Mutating a nanobody against a Corallococcus carrier domain

Target, a carrier domain-containing protein from Corallococcus llansteffanensis: MMRPELRNTVIDEVMKRVRAGMAAPPDDGAELASLGIDSMDIITILTNLEKRAGLDFDRIVGLTPPKTLEDLLTMVEGACA

Starting nanobody: QVQLVESGGGLAQAGGSLRLSCAASGRTFSIITMAWFRQPPGKEREFVAAGFWFDGRTYYADSVKGRFTISRDNAKNTVYLQMNSLKPEDTAVYYCAAEFGFGNIYSDDNYYWGQGTQVTVSS

The predicted pose of the binder on its target:
Amino acid sequence: MMRPELRNTVIDEVMKRVRAGMAAPPDDGAELASLGIDSMDIITILTNLEKRAGLDFDRIVGLTPPKTLEDLLTMVEGACA
Amino acid sequence: QVQLVESGGGLAQAGGSLRLSCAASGRTFSIITMAWFRQPPGKEREFVAAGFWFDGRTYYADSVKGRFTISRDNAKNTVYLQMNSLKPEDTAVYYCAAEFGFGNIYSDDNYYWGQGTQVTVSS
Repeated sequence: MMRPELRNTVIDEVMKRVRAGMAAPPDDGAELASLGIDSMDIITILTNLEKRAGLDFDRIVGLTPPKTLEDLLTMVEGACA
Repeated sequence: QVQLVESGGGLAQAGGSLRLSCAASGRTFSIITMAWFRQPPGKEREFVAAGFWFDGRTYYADSVKGRFTISRDNAKNTVYLQMNSLKPEDTAVYYCAAEFGFGNIYSDDNYYWGQGTQVTVSS
């Protein structure tokens, strides 16, 4: 299970970029595209997590891009340990 | 949507240098990654180098690290591959590639491709 602090940081970055009017964090199964998060948003989230959480960007450039919030959380967990 | 045109290929001696250029035209402002791949005779196309358009970070195949340098000139929408200390095993068709989504930079699945330029390195 992802550390709560890291999870909260990811959710914070995601919620900054979701489509307008969303009041609560989405379920982990939500597709990022349905939230209005595009490839540039994903890059921005990951580069901000590099700064905020020590994410190793080099470990993610060879991975399949995340489709869901769960995919993103898993990717970040794997790159911050 | 985007056109990529490679140039600068040709014949080199082992230990020599060549500089490849890739001119991009069309909707270039949406490019996320520019890359070079190569296809040696009788082999599958393989990753050589990539650079992110947005922050300039670069990645290289182990076989070319320290010898090849990817760079760009945003004013000309052109990406370069400087190839130094060339070896006969560098002989291949070199392809410029552009990616518009975030994806695995080492895989050839999501790139738009140029036509390729032949590089031949004799011993």

The site is a largely hydrophobic helical surface on the target, running from Ser39 to Val61, with an adjoining loop that begins at Gly62. The nanobody meets it with all three CDR loops and is numbered sequentially, not by an antibody scheme. Every structure and binding outcome here is computed, not measured. Each trial starts from the working design, the best so far, and is judged against it.

Trial 1. Gly103Leu adds a side chain in the binder's CDR3, where glycine only grazes target Val61, Leu63 and Pro65. Applied to this binder, the mutation is predicted to be detrimental to binding. Leucine packs against target Ile60, Pro65 and Met75, but binder Phe102 loses its backbone hydrogen bond to Ser39, and Asn104 loses its hydrogen bond and packing with Gly62. The added bulk probably displaces the loop. Gly103 stays.

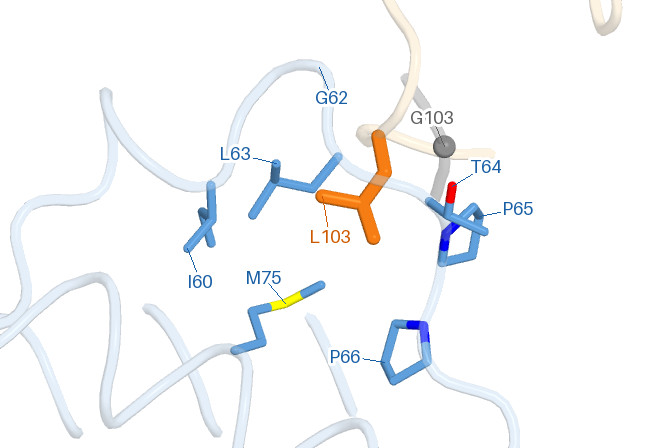
Gly103Leu near target Ile60, Pro65 and Met75, with the old side chain gray, the new one orange and target residues blue. The close-ups each come from a single predicted structure, whose polar contacts are dashed; only those that persist from model to model count as bonds in the text.

Trial 2. Tyr59Gly and Asn104Tyr come together. Binder Tyr59, in CDR2, hydrogen-bonds to target Asp58 and packs on Asp58 and Val61, while Asn104, in CDR3, rests on Gly62 and bonds to its backbone. In the prediction, the pair appears to compromise binding severely. No reliable pose emerges. Each mutation removes a hydrogen-bonding side chain, so either could be responsible, and neither is kept.

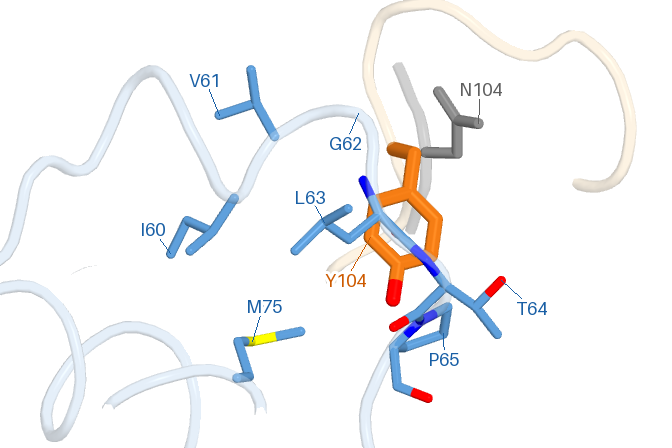
Asn104Tyr, overlaid on the earlier design's pose, near target Val61, Gly62 and Leu63.

Trial 3. Thr33Val, Phe52Tyr and Phe100Leu alter one residue in each CDR. Only binder Phe52 has steady target contacts, against Phe57 and Val61. The set is a predicted gain for binding. Tyr52 keeps the same partners, and Val33 and Leu100 make no steady contact, so these contacts neither explain the gain nor single out a mutation. All three enter the working design.

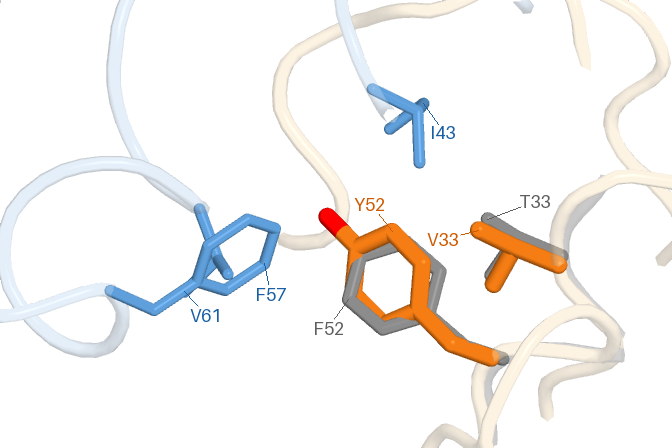
Phe52Tyr and Thr33Val, with target Ile43, Phe57 and Val61.

Trial 4. Phe29Ser in CDR1 and Glu99Arg in CDR3 replace binder residues that have no steady hold on the target. What they produce is tighter predicted binding. Neither new residue makes steady contact either, but binder Asn104 gains a backbone-to-backbone hydrogen bond with target Leu63. One or both may act indirectly on how CDR3 sits. Both are carried forward.

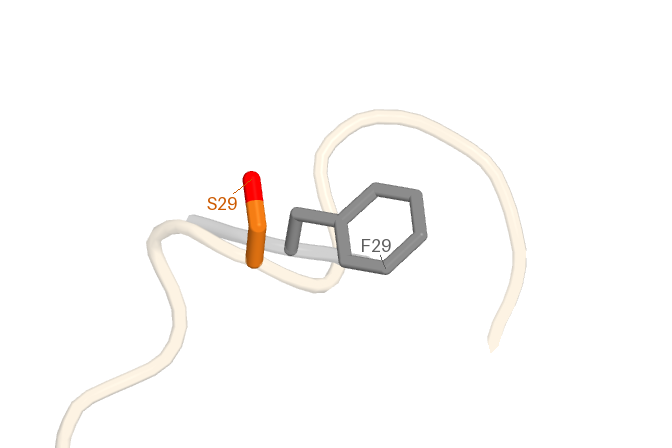
Phe29Ser, with no target residue close enough to draw.

Trial 5. Tyr59His changes the binder ring lying on target Asp58 and Val61, and Leu100Phe changes a residue that just brushes Ser39. Applied to this binder, the pair is predicted to be highly detrimental. The complex cannot be placed with confidence. Since the starting design docks with Phe100, suspicion falls more on the shorter histidine, which may not reach Asp58, though it is not tested alone. Both are dropped.

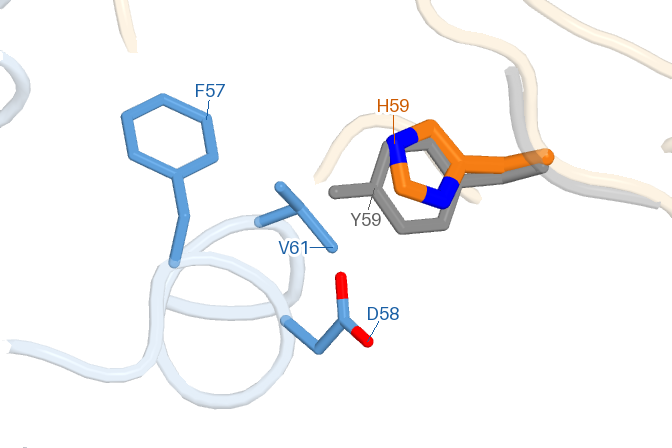
Tyr59His, overlaid on the earlier design's pose, with target Phe57, Asp58 and Val61.

Trial 6. Tyr52Phe removes a hydroxyl from the binder ring on target Phe57 and Val61, and Phe102Trp enlarges a CDR3 ring. Phe102 now sits among target Ile42, Ile43, Leu46, Ile60, Pro65, Pro66 and Met75, with its backbone bonded to Ser39. As modelled, the pair appears to compromise binding greatly. Phe52 keeps both partners, but Trp102 loses Ile42, Ile60 and the Ser39 bond. Binder Ile32 also loses contact with Ser39, and Asn104 its bond to Leu63. Tryptophan may be too large for this pocket, though the lost hydroxyl could also matter. Neither is kept.

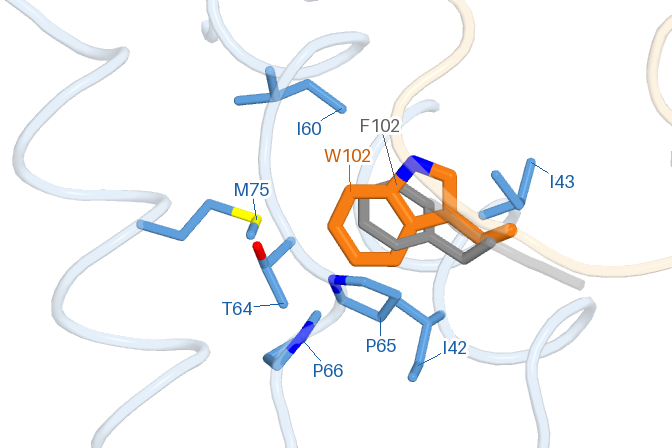
Phe102Trp among target Ile42, Ile43, Ile60, Pro65, Pro66 and Met75.

Trial 7. Tyr106Gly removes the CDR3 ring that covers target Val61 and Gly62. The mutation is a large predicted loss for binding. No dependable pose is found. Glycine probably leaves that patch exposed and loosens the loop, so Tyr106 stays.

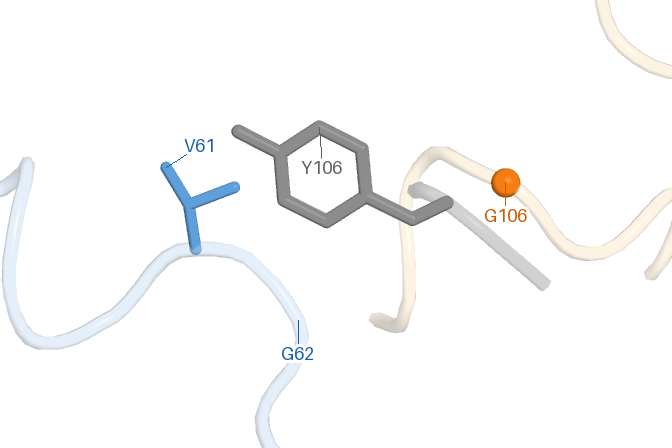
Tyr106Gly beside target Val61 and Gly62.

Trial 8. Asn104Tyr is tried alone. Binder Asn104 packs on target Gly62 and bonds to the backbones of Gly62 and Leu63. What the mutation produces is much weaker predicted binding. The model settles on no confident pose. A bulky ring probably cannot replace a compact amide against the target's backbone. This mutation could account for trial 2 by itself, leaving the effect of Tyr59Gly unknown. Asn104 stays.

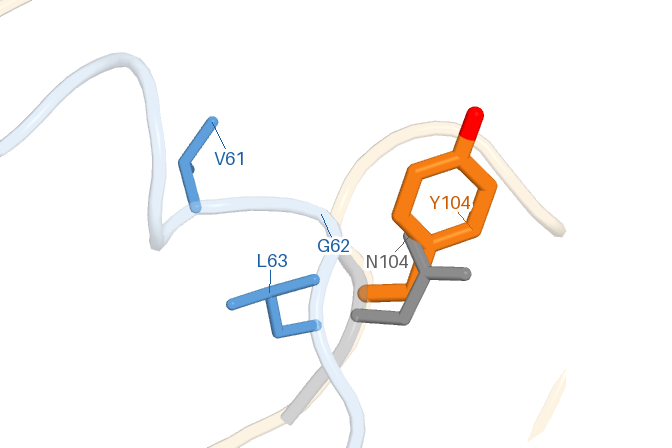
Asn104Tyr beside target Val61, Gly62 and Leu63.

Trial 9. Arg57Glu reverses the charge of a CDR2 residue that forms a salt bridge with target Glu50 and packs on Phe57. It comes with Leu100Pro, at the binder position skimming Ser39. Applied to this binder, the pair is predicted to be strongly detrimental. The docking is unresolved. Glutamate would be expected to repel Glu50, and proline could distort CDR3, but their effects cannot be separated. Both are discarded.

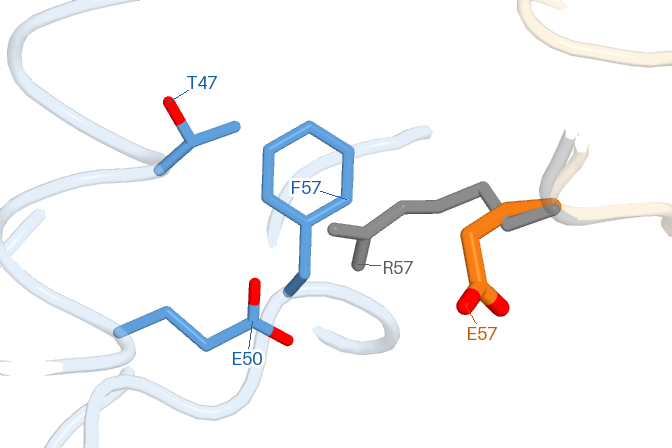
Arg57Glu, overlaid on the earlier design's pose, with target Thr47, Glu50 and Phe57.

Trial 10. Tyr52Ile puts a branched aliphatic side chain in place of the binder ring on target Phe57 and Val61. By the computation, it appears to compromise binding badly. No trustworthy pose results. Both phenylalanine and tyrosine make these contacts, suggesting that a flat ring matters beyond hydrophobicity alone. Tyr52 stays.

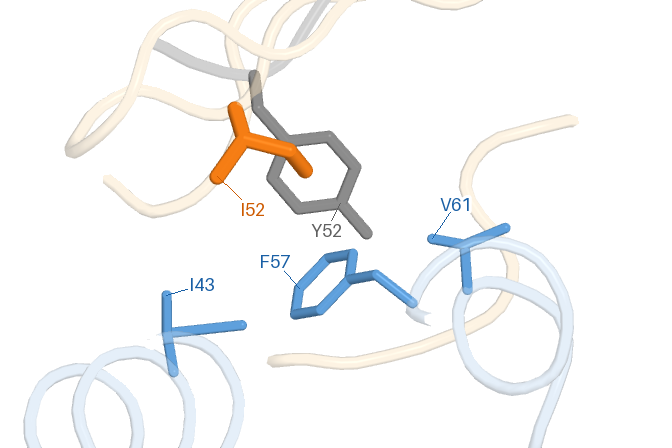
Tyr52Ile with target Ile43, Phe57 and Val61.

Trial 11. Tyr52Trp, Phe54Asn and Arg57Asn rework CDR2. Binder Tyr52 lies on target Phe57 and Val61, Phe54 on Ile43 and Thr47, and Arg57 on Phe57 while pairing with Glu50. The combination is a heavy predicted loss for binding. Its placement is uncertain. Crowding at 52, lost hydrophobic cover at 54 and the missing salt bridge are all plausible causes. None of the three is kept.

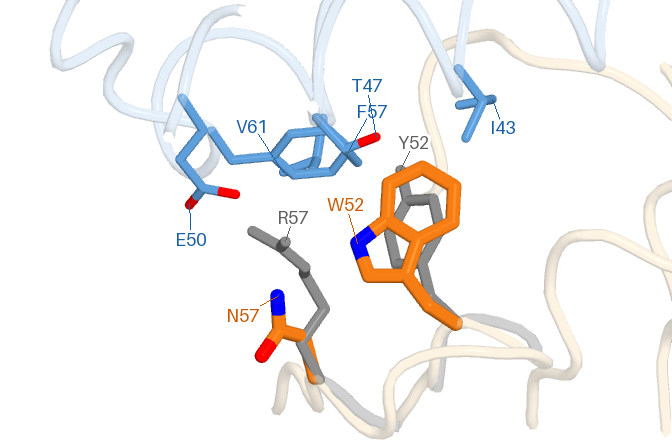
Tyr52Trp and Arg57Asn, overlaid on the earlier design's pose, with target Ile43, Glu50, Phe57 and Val61.

Trial 12. Tyr106Arg swaps the binder ring over target Val61 and Gly62 for a long, charged chain. What it produces is far weaker predicted binding. There is no reliable pose to inspect. Read with Tyr106Gly, this suggests that the patch needs a broad, uncharged face, which length alone does not supply. Tyr106 is retained.

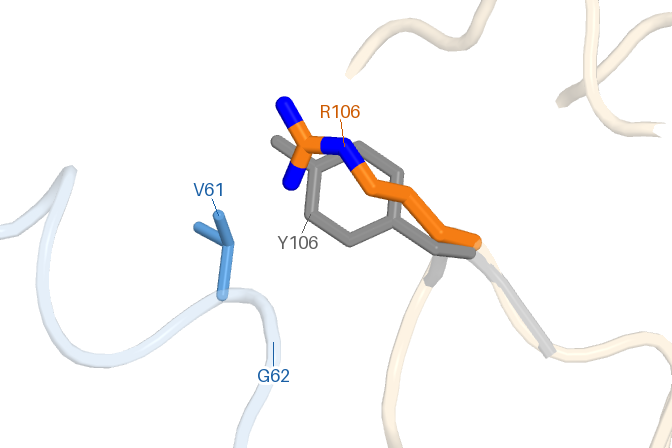
Tyr106Arg, overlaid on the earlier design's pose, beside target Val61 and Gly62.

Trial 13. Asp109Ala removes a charge from a CDR3 position without steady target contact. Applied to this binder, it is predicted to be roughly neutral. Alanine makes no steady contact either, so this side chain probably matters little to the interface. The working design keeps Asp109.

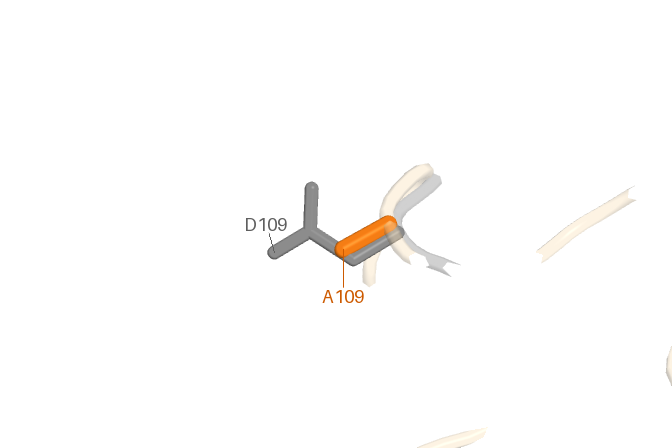
Asp109Ala, with no target residue near enough to draw.

Trial 14. Arg57Tyr replaces the binder's partner for target Glu50 and Phe57, and Tyr106Glu replaces its ring on Val61 and Gly62. In the model, the pair appears to compromise binding sharply. No convincing pose forms. Tyrosine cannot make the salt bridge, and glutamate brings charge to a nonpolar patch, so either may be the cause. Both are set aside.

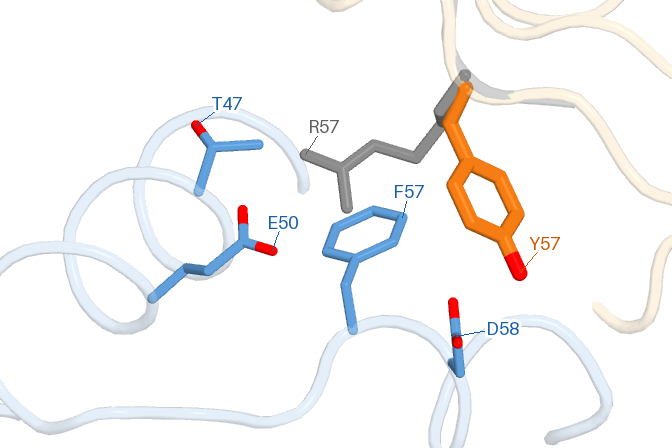
Arg57Tyr, overlaid on the earlier design's pose, with target Glu50, Phe57 and Asp58.

Trial 15. Tyr59Trp, Phe102Arg and Tyr106Lys change three binder rings: those on target Asp58 and Val61, in the pocket by Ile43 and Leu46, and over Val61 and Gly62. The set is a major predicted loss for binding. The model offers no firm pose. Burying arginine in a hydrophobic pocket is probably costly, and lysine shares the drawbacks of arginine at 106, but no mutation is isolated. None is carried forward.

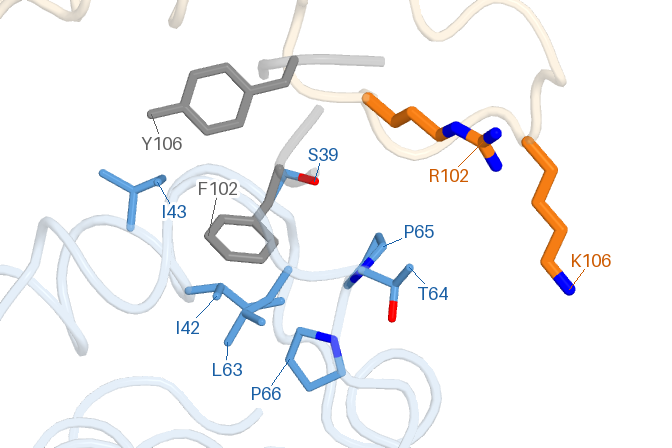
Phe102Arg and Tyr106Lys, overlaid on the earlier design's pose, with target Ile42, Ile43, Leu63 and Pro65.

Trial 16. Gly101Glu adds an acidic side chain to CDR3, where glycine lightly touches target Ser39. What it produces is tighter predicted binding. Glutamate also makes only glancing contact with Ser39, so its contacts do not explain the gain. Replacing glycine may steady the loop next to Phe102. The mutation is kept.

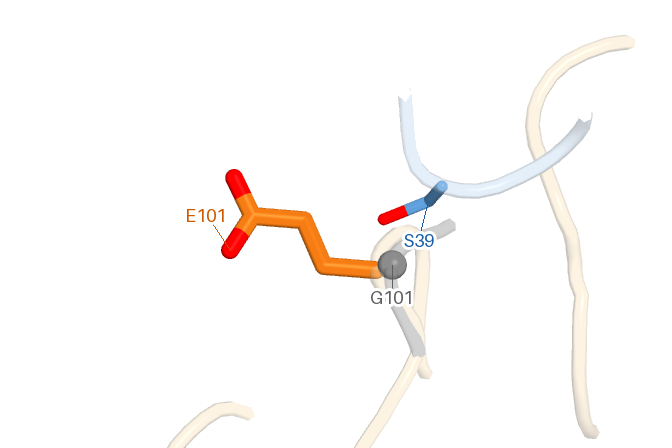
Gly101Glu beside target Ser39.

The best design overall comes from trial 16 and carries Phe29Ser, Thr33Val, Phe52Tyr, Glu99Arg, Phe100Leu and Gly101Glu. It is predicted to bind far better than the start, with a confidently modelled interface.

Final nanobody: QVQLVESGGGLAQAGGSLRLSCAASGRTSSIIVMAWFRQPPGKEREFVAAGYWFDGRTYYADSVKGRFTISRDNAKNTVYLQMNSLKPEDTAVYYCAARLEFGNIYSDDNYYWGQGTQVTVSS

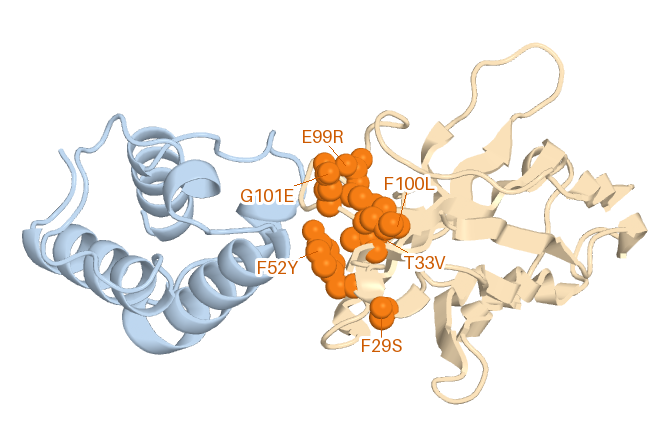
The final complex, with the target pale blue, the binder pale orange and side chains that differ from the start as orange spheres.

For this target, the predictions favor a binder whose CDR3 seats Phe102 in the hydrophobic pocket lined by target Ile42, Ile43, Leu46, Ile60, Pro65, Pro66 and Met75. They favor glycine over leucine at binder 103, a compact amide at 104 to bond with the backbone of target Gly62, and a tyrosine ring at 106 over Val61 and Gly62. Binder Ile105, which bonds backbone to backbone with Val61, and Ile32, on Met40 and Ile43, also carry the interface but are never varied.

In CDR2, the favored arrangement has a six-membered ring at 52 against target Phe57 and Val61, Phe54 on Ile43 and Thr47, Arg57 opposite Glu50, and Tyr59 bonded to Asp58. The evidence for the last three comes only from combined mutations.

The predictions argue against bulk that displaces CDR3 hydrogen bonds, against trading interface rings for glycine, branched or charged side chains, and probably against tryptophan in the pocket. They favor preserving the central contacts and exploring around them, since five of the six retained mutations lie at positions with little or no target contact.